# Nanobody substitutions against bacterial DNA polymerase III

Target, bacterial DNA polymerase III (possibly a single domain): MEVNDIVLFDHQLLLNRSNNIDYKEGIIKSTISLMNFLKKNDLLIGIDPFNEDGSIKENIVIRKSNVTDEGFQLFVKPVNNWWNALDRGTPPEKVTILENGLKKILAAKK

Starting nanobody, numbered sequentially along the chain: QVQLVESGGGLVQAEGSLRLSCLVSGDVNPLDAMGWYRQAPGKQREFVARILPFGVTEYADSVRGRFTISKDNSKKTLYLQMGSLQPEDTAVYYCRLESTYDYWGQGTQVTVSS

Computed backbone of the complex, before any changes:
């Protein structure tokens, strides 16, 4: 029976999909950007995707319970929009789509 | 509830070309991998080509240089351009979406006559 705490992001599942080095680098860079964004904006609950030395953890799994309501809303659409942009050539460090998405989510709460 | 529908198969002469399409319905994660597999009568289903994020493509050695995989995210469509077709390319071609779950289409027949 599946638990109601759905998986939103699984780094190892994505990373292990292919041994192609360009693919793996893309997954790693995009994961770093996403985890930095989530942590910087206080969207994570009970999880820290970074080791003490600042490197990203190898086994990151983000579940619904690991994000605030706003973090969950970000995964509903803005994260997918951002992933599409990366697929089309947007540099992984450019998180403008995520920033704009969060602004809209926060504004809607008022 | 993802569904995959293949089209574009048919009968073609050796050295000919065909373009297969796979229309995806439902919600698709942009990081999912999409690909083509084929199964000839009495044989196991085999990998043909796969497209991953960041412009990465992978091909079986038997089709490299002859087949080209591509996708159009706005149309939710995966393509396989098949050139220099040979009788041994005869098979049912299946579209696959590699997500949290594996999704498969029902297949489209490609028959290459000598």
């Amino acid at each position: 029976m599946e638990v109601n705490d759905i998986v939103l992001f699984d780094h190892q599942l994505l990373l292990n999909r292919s041994n192609n080095i360009d693919y793996k680098e893309g997954i790693i860079k995009s994961t770093i950007s996403l985890m930095n964004f989530l942590k910087k904006n206080d969207l994570l609950i009970g999880i820290d995707p970074f080791n003490e030395d600042g490197s990203i953890k190898e086994n990151i799994v983000i579940r619904k319970s690991n994000v605030t309501d706003e973090g969950f809303q970000l995964f509903v659409k803005p994260v997918n929009n951002w992933w599409n942009a990366l697929d089309r050539g947007t540099p992984p460090e450019k998180v403008t789509i995520l920033e704009n998405g969060l602004k809209k989510i926060l504004a809607a709460k008022k | 509830q993802v569904q995959l529908v293949e089209s574009g198969g048919g009968l073609v002469q050796a050295e000919g070309s065909l373009r297969l399409s796979c229309l995806v319905s439902g919600d698709v994660n942009p990081l999912d991998a999409m690909g083509w597999y084929r199964q000839a009568p009495g044989k196991q289903r085999e990998f043909v080509a796969r497209i991953l994020p960041f412009g990465v493509t992978e091909y079986a050695d038997s089709v490299r240089g002859r087949f080209t995989i591509s996708k159009d995210n706005s149309k939710k469509t995966l393509y396989l351009q098949m050139g220099s077709l040979q009788p041994e390319d005869t098979a049912v071609y299946y579209c696959r979406l590699e997500s949290t779950y594996d999704y498969w289409g029902q297949g489209t027949q490609v028959t290459v006559s000598s």

All structures and outcomes here are computed predictions, and none has been confirmed by experiment.

## 1. L31T/R50K

In the nanobody's CDR1, L31 rests against target L14 and W83, and its backbone hydrogen-bonds to target R17. In CDR2, R50 hydrogen-bonds to the R17 backbone. The pair is predicted to improve binding and becomes the parent sequence.

T31 and K50 preserve those contacts. Binder S99 gains a backbone hydrogen bond to R17, while binder A33 loosens against R17 and framework K71 loses its salt bridge to target D87. The shorter side chains may let the loops settle around R17, though neither can be credited alone.

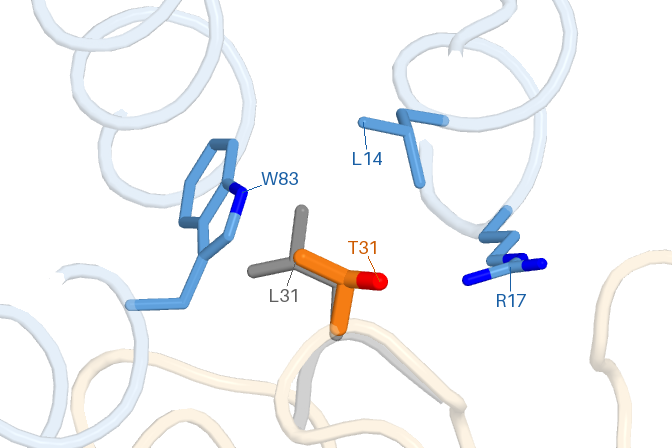
L31T beside target L14, R17 and W83, with the old side chain gray, the new one orange and target residues blue. Each close-up shows one of several predicted models, with close polar atoms joined by dashes; the description keeps to bonds found in a majority of the models.

## 2. K50F

Binder K50 donates a hydrogen bond to the backbone of target R17. With phenylalanine there, predicted affinity falls sharply.

F50 cannot donate that bond and finds no lasting contact, and the S99 bond to R17 disappears too. The K71 salt bridge returns without compensating, so position 50 probably needs a donor.

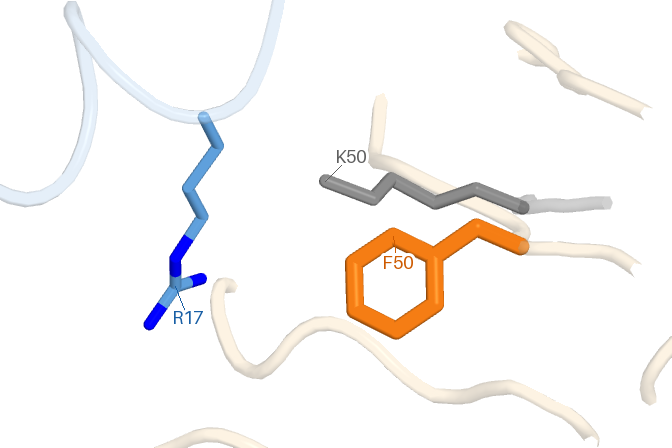
K50F near target R17.

## 3. L52K/T100S

L52 in CDR2 sits against target R17, S18 and Y23, while T100 in CDR3 only grazes target L13 and R17. This variant ranks far worse.

No reliable binding pose emerges. Placing lysine's charge beside R17 could be responsible, but that is an inference from the parent structure.

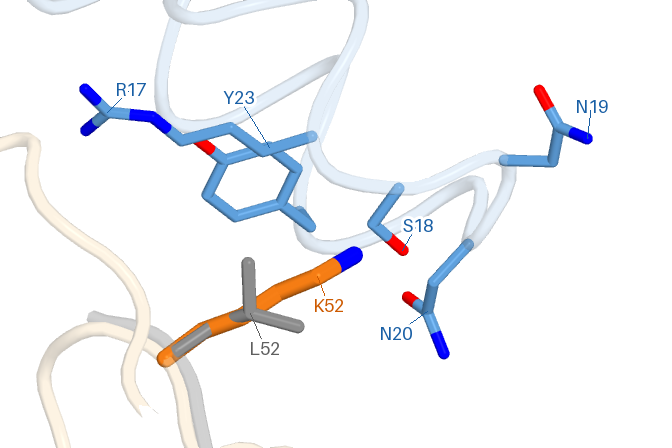
L52K overlaid on the parent pose, with target R17, S18, N19, N20 and Y23.

## 4. G55R/E98D

G55 in CDR2 lightly brushes target D87, and E98 in CDR3 hydrogen-bonds through its backbone to target R17. The combination is predicted to be deleterious.

R55 makes a backbone hydrogen bond to D87, and D98 keeps the original bond while adding packing and a salt bridge with R17. These contacts look favorable and do not explain the loss.

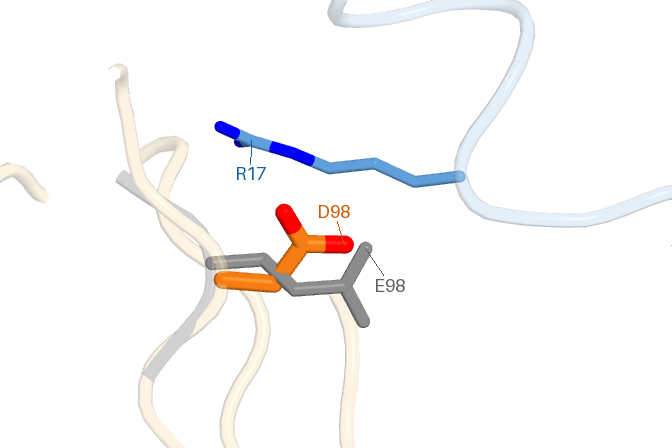
E98D next to target R17.

## 5. A33Y

A33 in CDR1 makes only marginal contact with target R17. Tyrosine here is predicted to impair binding severely.

Y33 reaches target L14, R17 and Y23 and hydrogen-bonds to Y23. However, binder T31 loses its bond to R17, and binder L52 comes away from R17 and S18. The ring probably crowds out better interactions.

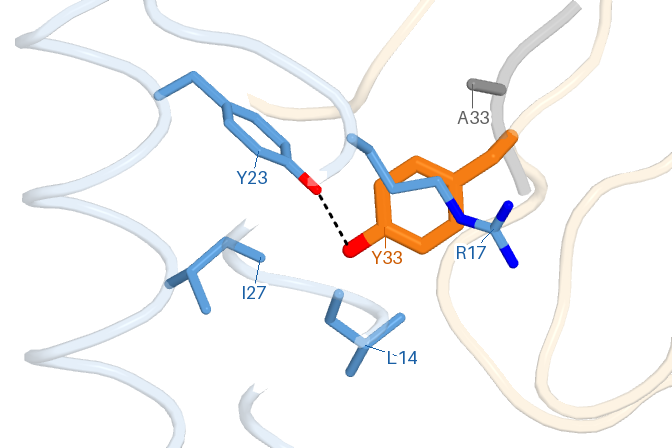
A33Y among target L14, R17, Y23 and I27.

## 6. P53Y/E58V

Within CDR2, P53 leans on target Y23 and E58 hydrogen-bonds to target S18. Replacing both ranks far worse than the parent sequence.

The complex cannot be placed with confidence. Valine cannot make the side-chain bond to S18, and losing proline may reshape the loop, but the cause is unresolved.

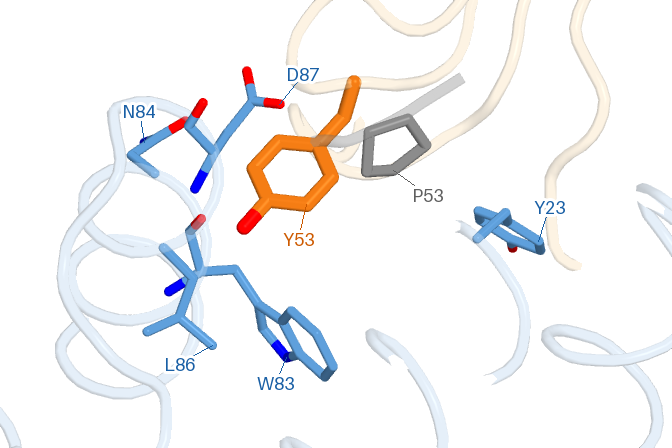
P53Y superimposed on the parent pose, with target Y23, W83, N84, L86 and D87.

## 7. D32G/E98L

D32 in CDR1 lies at the edge of contact with target R17, to which binder E98 makes its backbone bond. Predicted affinity drops steeply.

L98 keeps that bond and G32 remains peripheral, but binder T31 loses its bond to R17. Removing both acids plausibly makes the site less welcoming to arginine, and glycine may loosen CDR1.

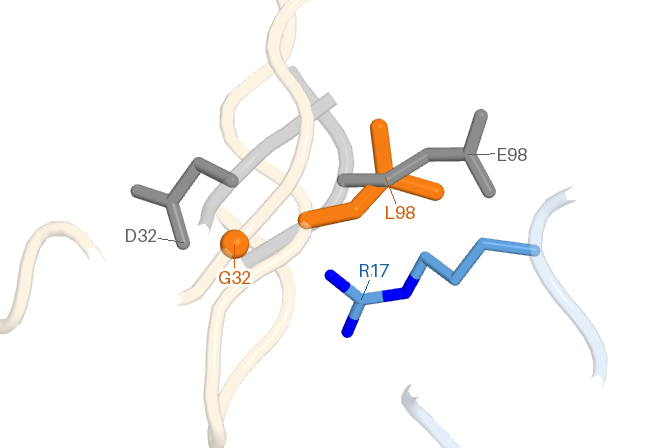
E98L and D32G around target R17.

## 8. E98L

Here binder E98, backbone-bonded to target R17, changes alone. The substitution is predicted to be deleterious, though less so than the previous pair.

L98 now scarcely contacts R17. Glutamate may help position CDR3 beside the arginine, and the comparison suggests that D32G carries a cost of its own.

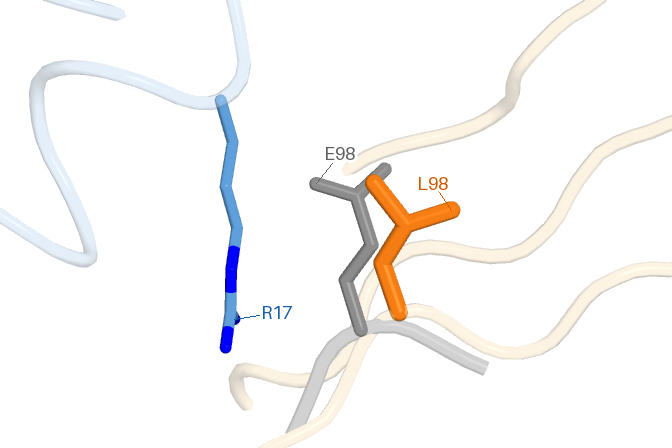
E98L beside target R17.

## 9. D32Q

Binder D32, only just in contact with target R17, becomes a neutral amide. The variant ranks worse.

Q32 is equally peripheral, and the K71 salt bridge to target D87 reappears. The contacts offer little explanation, but losing negative charge near R17 would fit both this result and D32G.

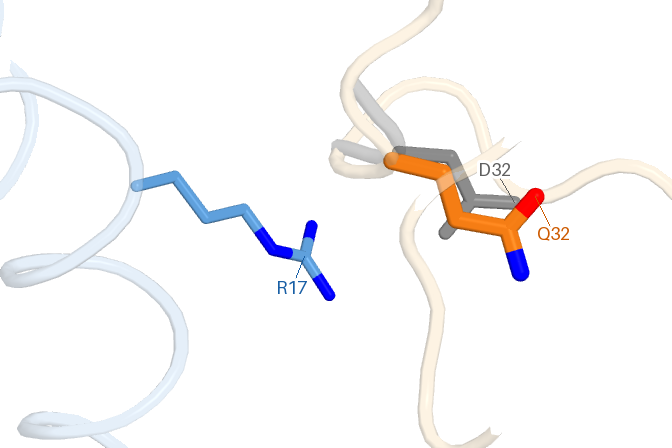
D32Q near target R17.

## 10. T31F/E98R

Binder T31 packs against target L14 and W83, and both it and binder E98 make backbone bonds to target R17. A large fall in affinity is predicted.

F31 retains the packing but loses the bond. R98 keeps its bond while bringing a positive charge close to R17. Either excess bulk or repulsion could account for the result.

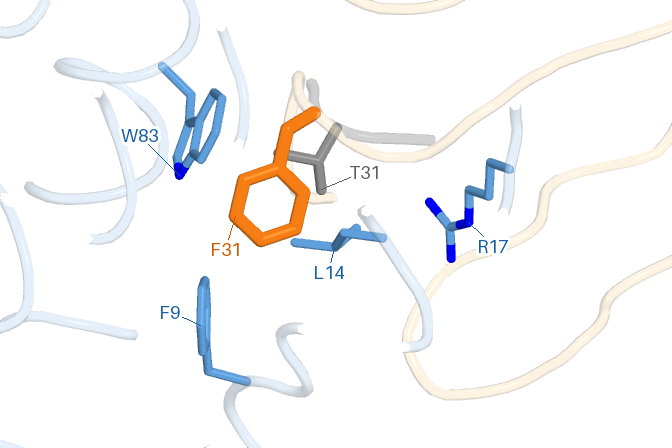
T31F with target F9, L14, R17 and W83.

## 11. L52I/P53Y

Binder L52 contacts target R17, S18 and Y23, and its neighbor P53 shares Y23. This pair is predicted to be neutral, and the parent sequence stays.

I52 keeps the same partners. Y53 shifts to target I27, W83 and D87 and hydrogen-bonds to the W83 backbone, while binder F54 loses I27 and binder V56 loses Y23. Gains and losses seem to cancel. Since Y53 is tolerated here, it probably does not explain variant 6 alone.

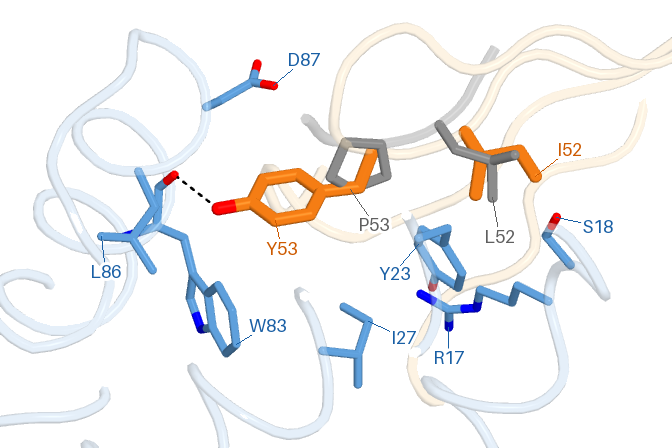
L52I and P53Y against target R17, S18, Y23, I27, W83, L86 and D87.

## 12. L52W/S99R

L52 nestles against target R17, S18 and Y23, and S99 in CDR3 bonds to R17 through its backbone. The variant is predicted to be strongly deleterious.

It yields no dependable pose. Tryptophan may be too large for the site, or the new arginine may repel R17.

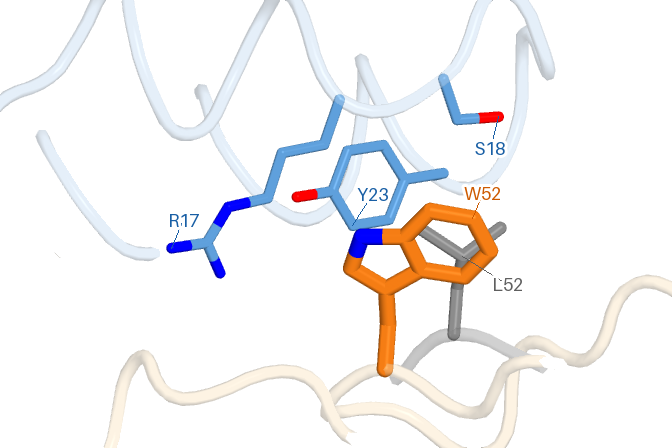
L52W alongside target R17, S18 and Y23.

## 13. K50E/L52F

Binder K50 hydrogen-bonds to the target R17 backbone, close to where L52 meets R17, S18 and Y23. Changing both is predicted to impair binding greatly.

F52 keeps leucine's partners, but E50 has no stable contact, and a new salt bridge from binder D32 to R17 does not offset the damage. As with K50F, the missing donor is a likely cause, although F52 may contribute.

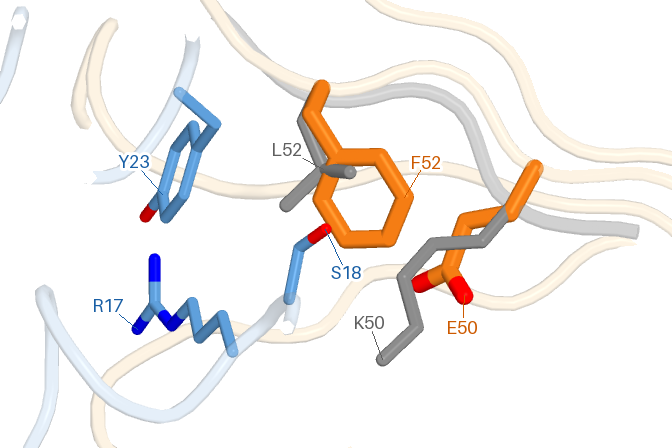
L52F and K50E with target R17, S18 and Y23.

## 14. P53I/E58R

Binder P53 touches target Y23, and E58 bonds to target S18. Predicted affinity is essentially unchanged, so neither substitution is kept.

I53 holds Y23 and extends to target W83 and D87, while R58 makes no persistent contact. Binder D32 also pairs with target R17. The added contacts may balance the lost S18 bond, which appears dispensable in this setting.

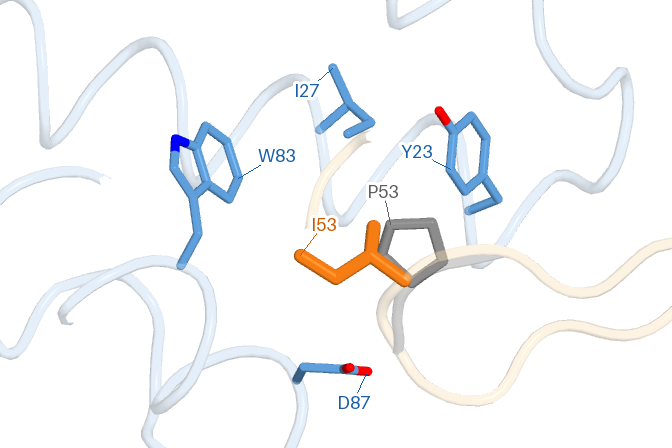
P53I near target Y23, I27, W83 and D87.

## 15. L52V/T100S

Binder L52 lies on target R17, S18 and Y23, and T100 skims target L13 and R17. The pair is predicted to be beneficial and is carried into the parent sequence.

V52 keeps leucine's partners, and S100 remains marginal. Binder D32 forms a salt bridge with R17, and binder E58 packs against S18, perhaps because valine allows a closer approach. Variant 3 also contains T100S, so valine clearly fares better than lysine at 52, but the gain over the parent could come from either substitution.

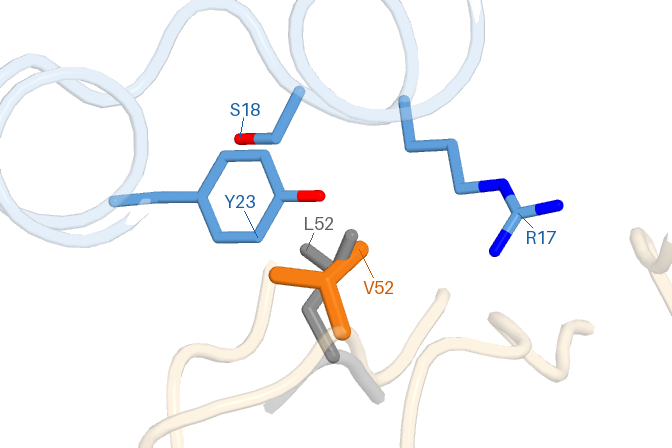
L52V against target R17, S18 and Y23.

## 16. P30Y

P30 in CDR1 rests on a target helix at N80, W83 and N84. With tyrosine in its place, the design ranks far worse.

Y30 hydrogen-bonds to target N80 and D87 and still packs against the helix, but binder N29 loses its bond to N80. Proline's compact, rigid ring probably shapes CDR1 in a way the new bonds cannot replace.

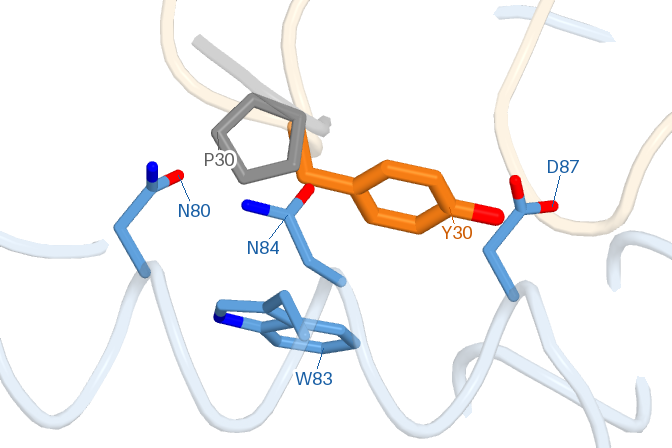
P30Y beside target N80, W83, N84 and D87.

## 17. A33S/P53G

Binder A33 is barely within reach of target R17, and P53 packs against target Y23. Predicted affinity falls heavily.

S33 stays marginal, G53 only grazes Y23 and D87, and the salt bridge from binder D32 to R17 is lost. Glycine removes both packing surface and rigidity, which may explain why larger residues at 53 can be tolerated, though S33 could share the blame.

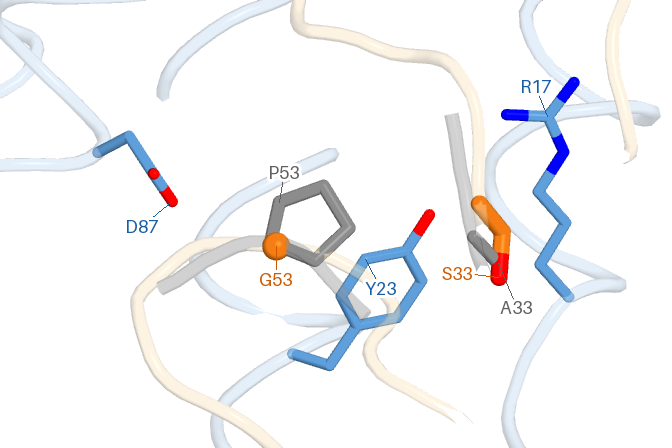
P53G and A33S with target R17, Y23 and D87.

## 18. F54L

F54 in CDR2 lies between target helices, touching Y23, G26, I27 and L86, with a backbone hydrogen bond to target D87. Leucine is predicted to improve binding and is kept.

L54 preserves these contacts and adds target W83. Binder P53 now reaches R17 and G55 bonds to D87 through its backbone, while V56 and E58 lose packing against target N20 and S18, respectively. The smaller, more flexible side chain probably fits this hydrophobic pocket better.

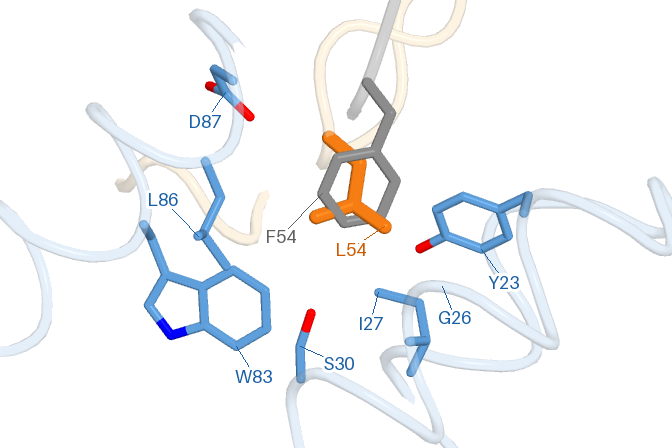
F54L among target Y23, G26, I27, S30, W83, L86 and D87.

## The best design and what the target favors

The best design carries L31T/R50K/L52V/F54L/T100S. It ranks far better than the start, with a confidently predicted interface.

Final sequence: QVQLVESGGGLVQAEGSLRLSCLVSGDVNPTDAMGWYRQAPGKQREFVAKIVPLGVTEYADSVRGRFTISKDNSKKTLYLQMGSLQPEDTAVYYCRLESSYDYWGQGTQVTVSS

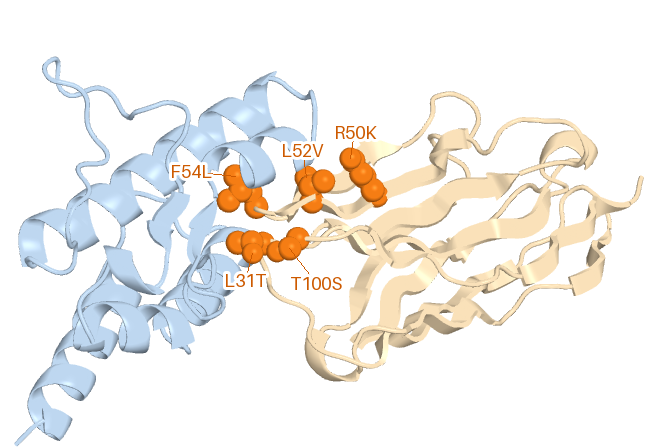
The final complex, with the target pale blue, the binder pale orange and side chains that differ from the start as orange spheres.

The predictions favor a binder organized around target R17. Binder T31, E98 and S99 hold it through backbone hydrogen bonds, D32 supplies a salt bridge, and K50 bonds to its backbone. Keep a donor such as lysine at 50, aspartate at 32 and glutamate at 98, where even the variant containing aspartate ranks worse.

For packing, the predictions favor compact side chains on the binder: proline at 30 against target N80, W83 and N84, threonine at 31 against L14 and W83, and alanine at 33. CDR2 does best with a small aliphatic residue at 52 beside target Y23 and leucine at 54 in the pocket between the helices. Position 53 can accept larger hydrophobic residues, with no predicted gain in the pairs tested.

Avoid aromatics at binder positions 30, 33 and 50. Paired substitutions also argue, less directly, against aromatics at 31 and 52, glycine at 32 or 53, and positive charge at 52, 98 or 99. Extra contacts alone are a poor guide: the salt bridge from binder K71 to target D87 recurs in variants that rank worse and is absent from the best design.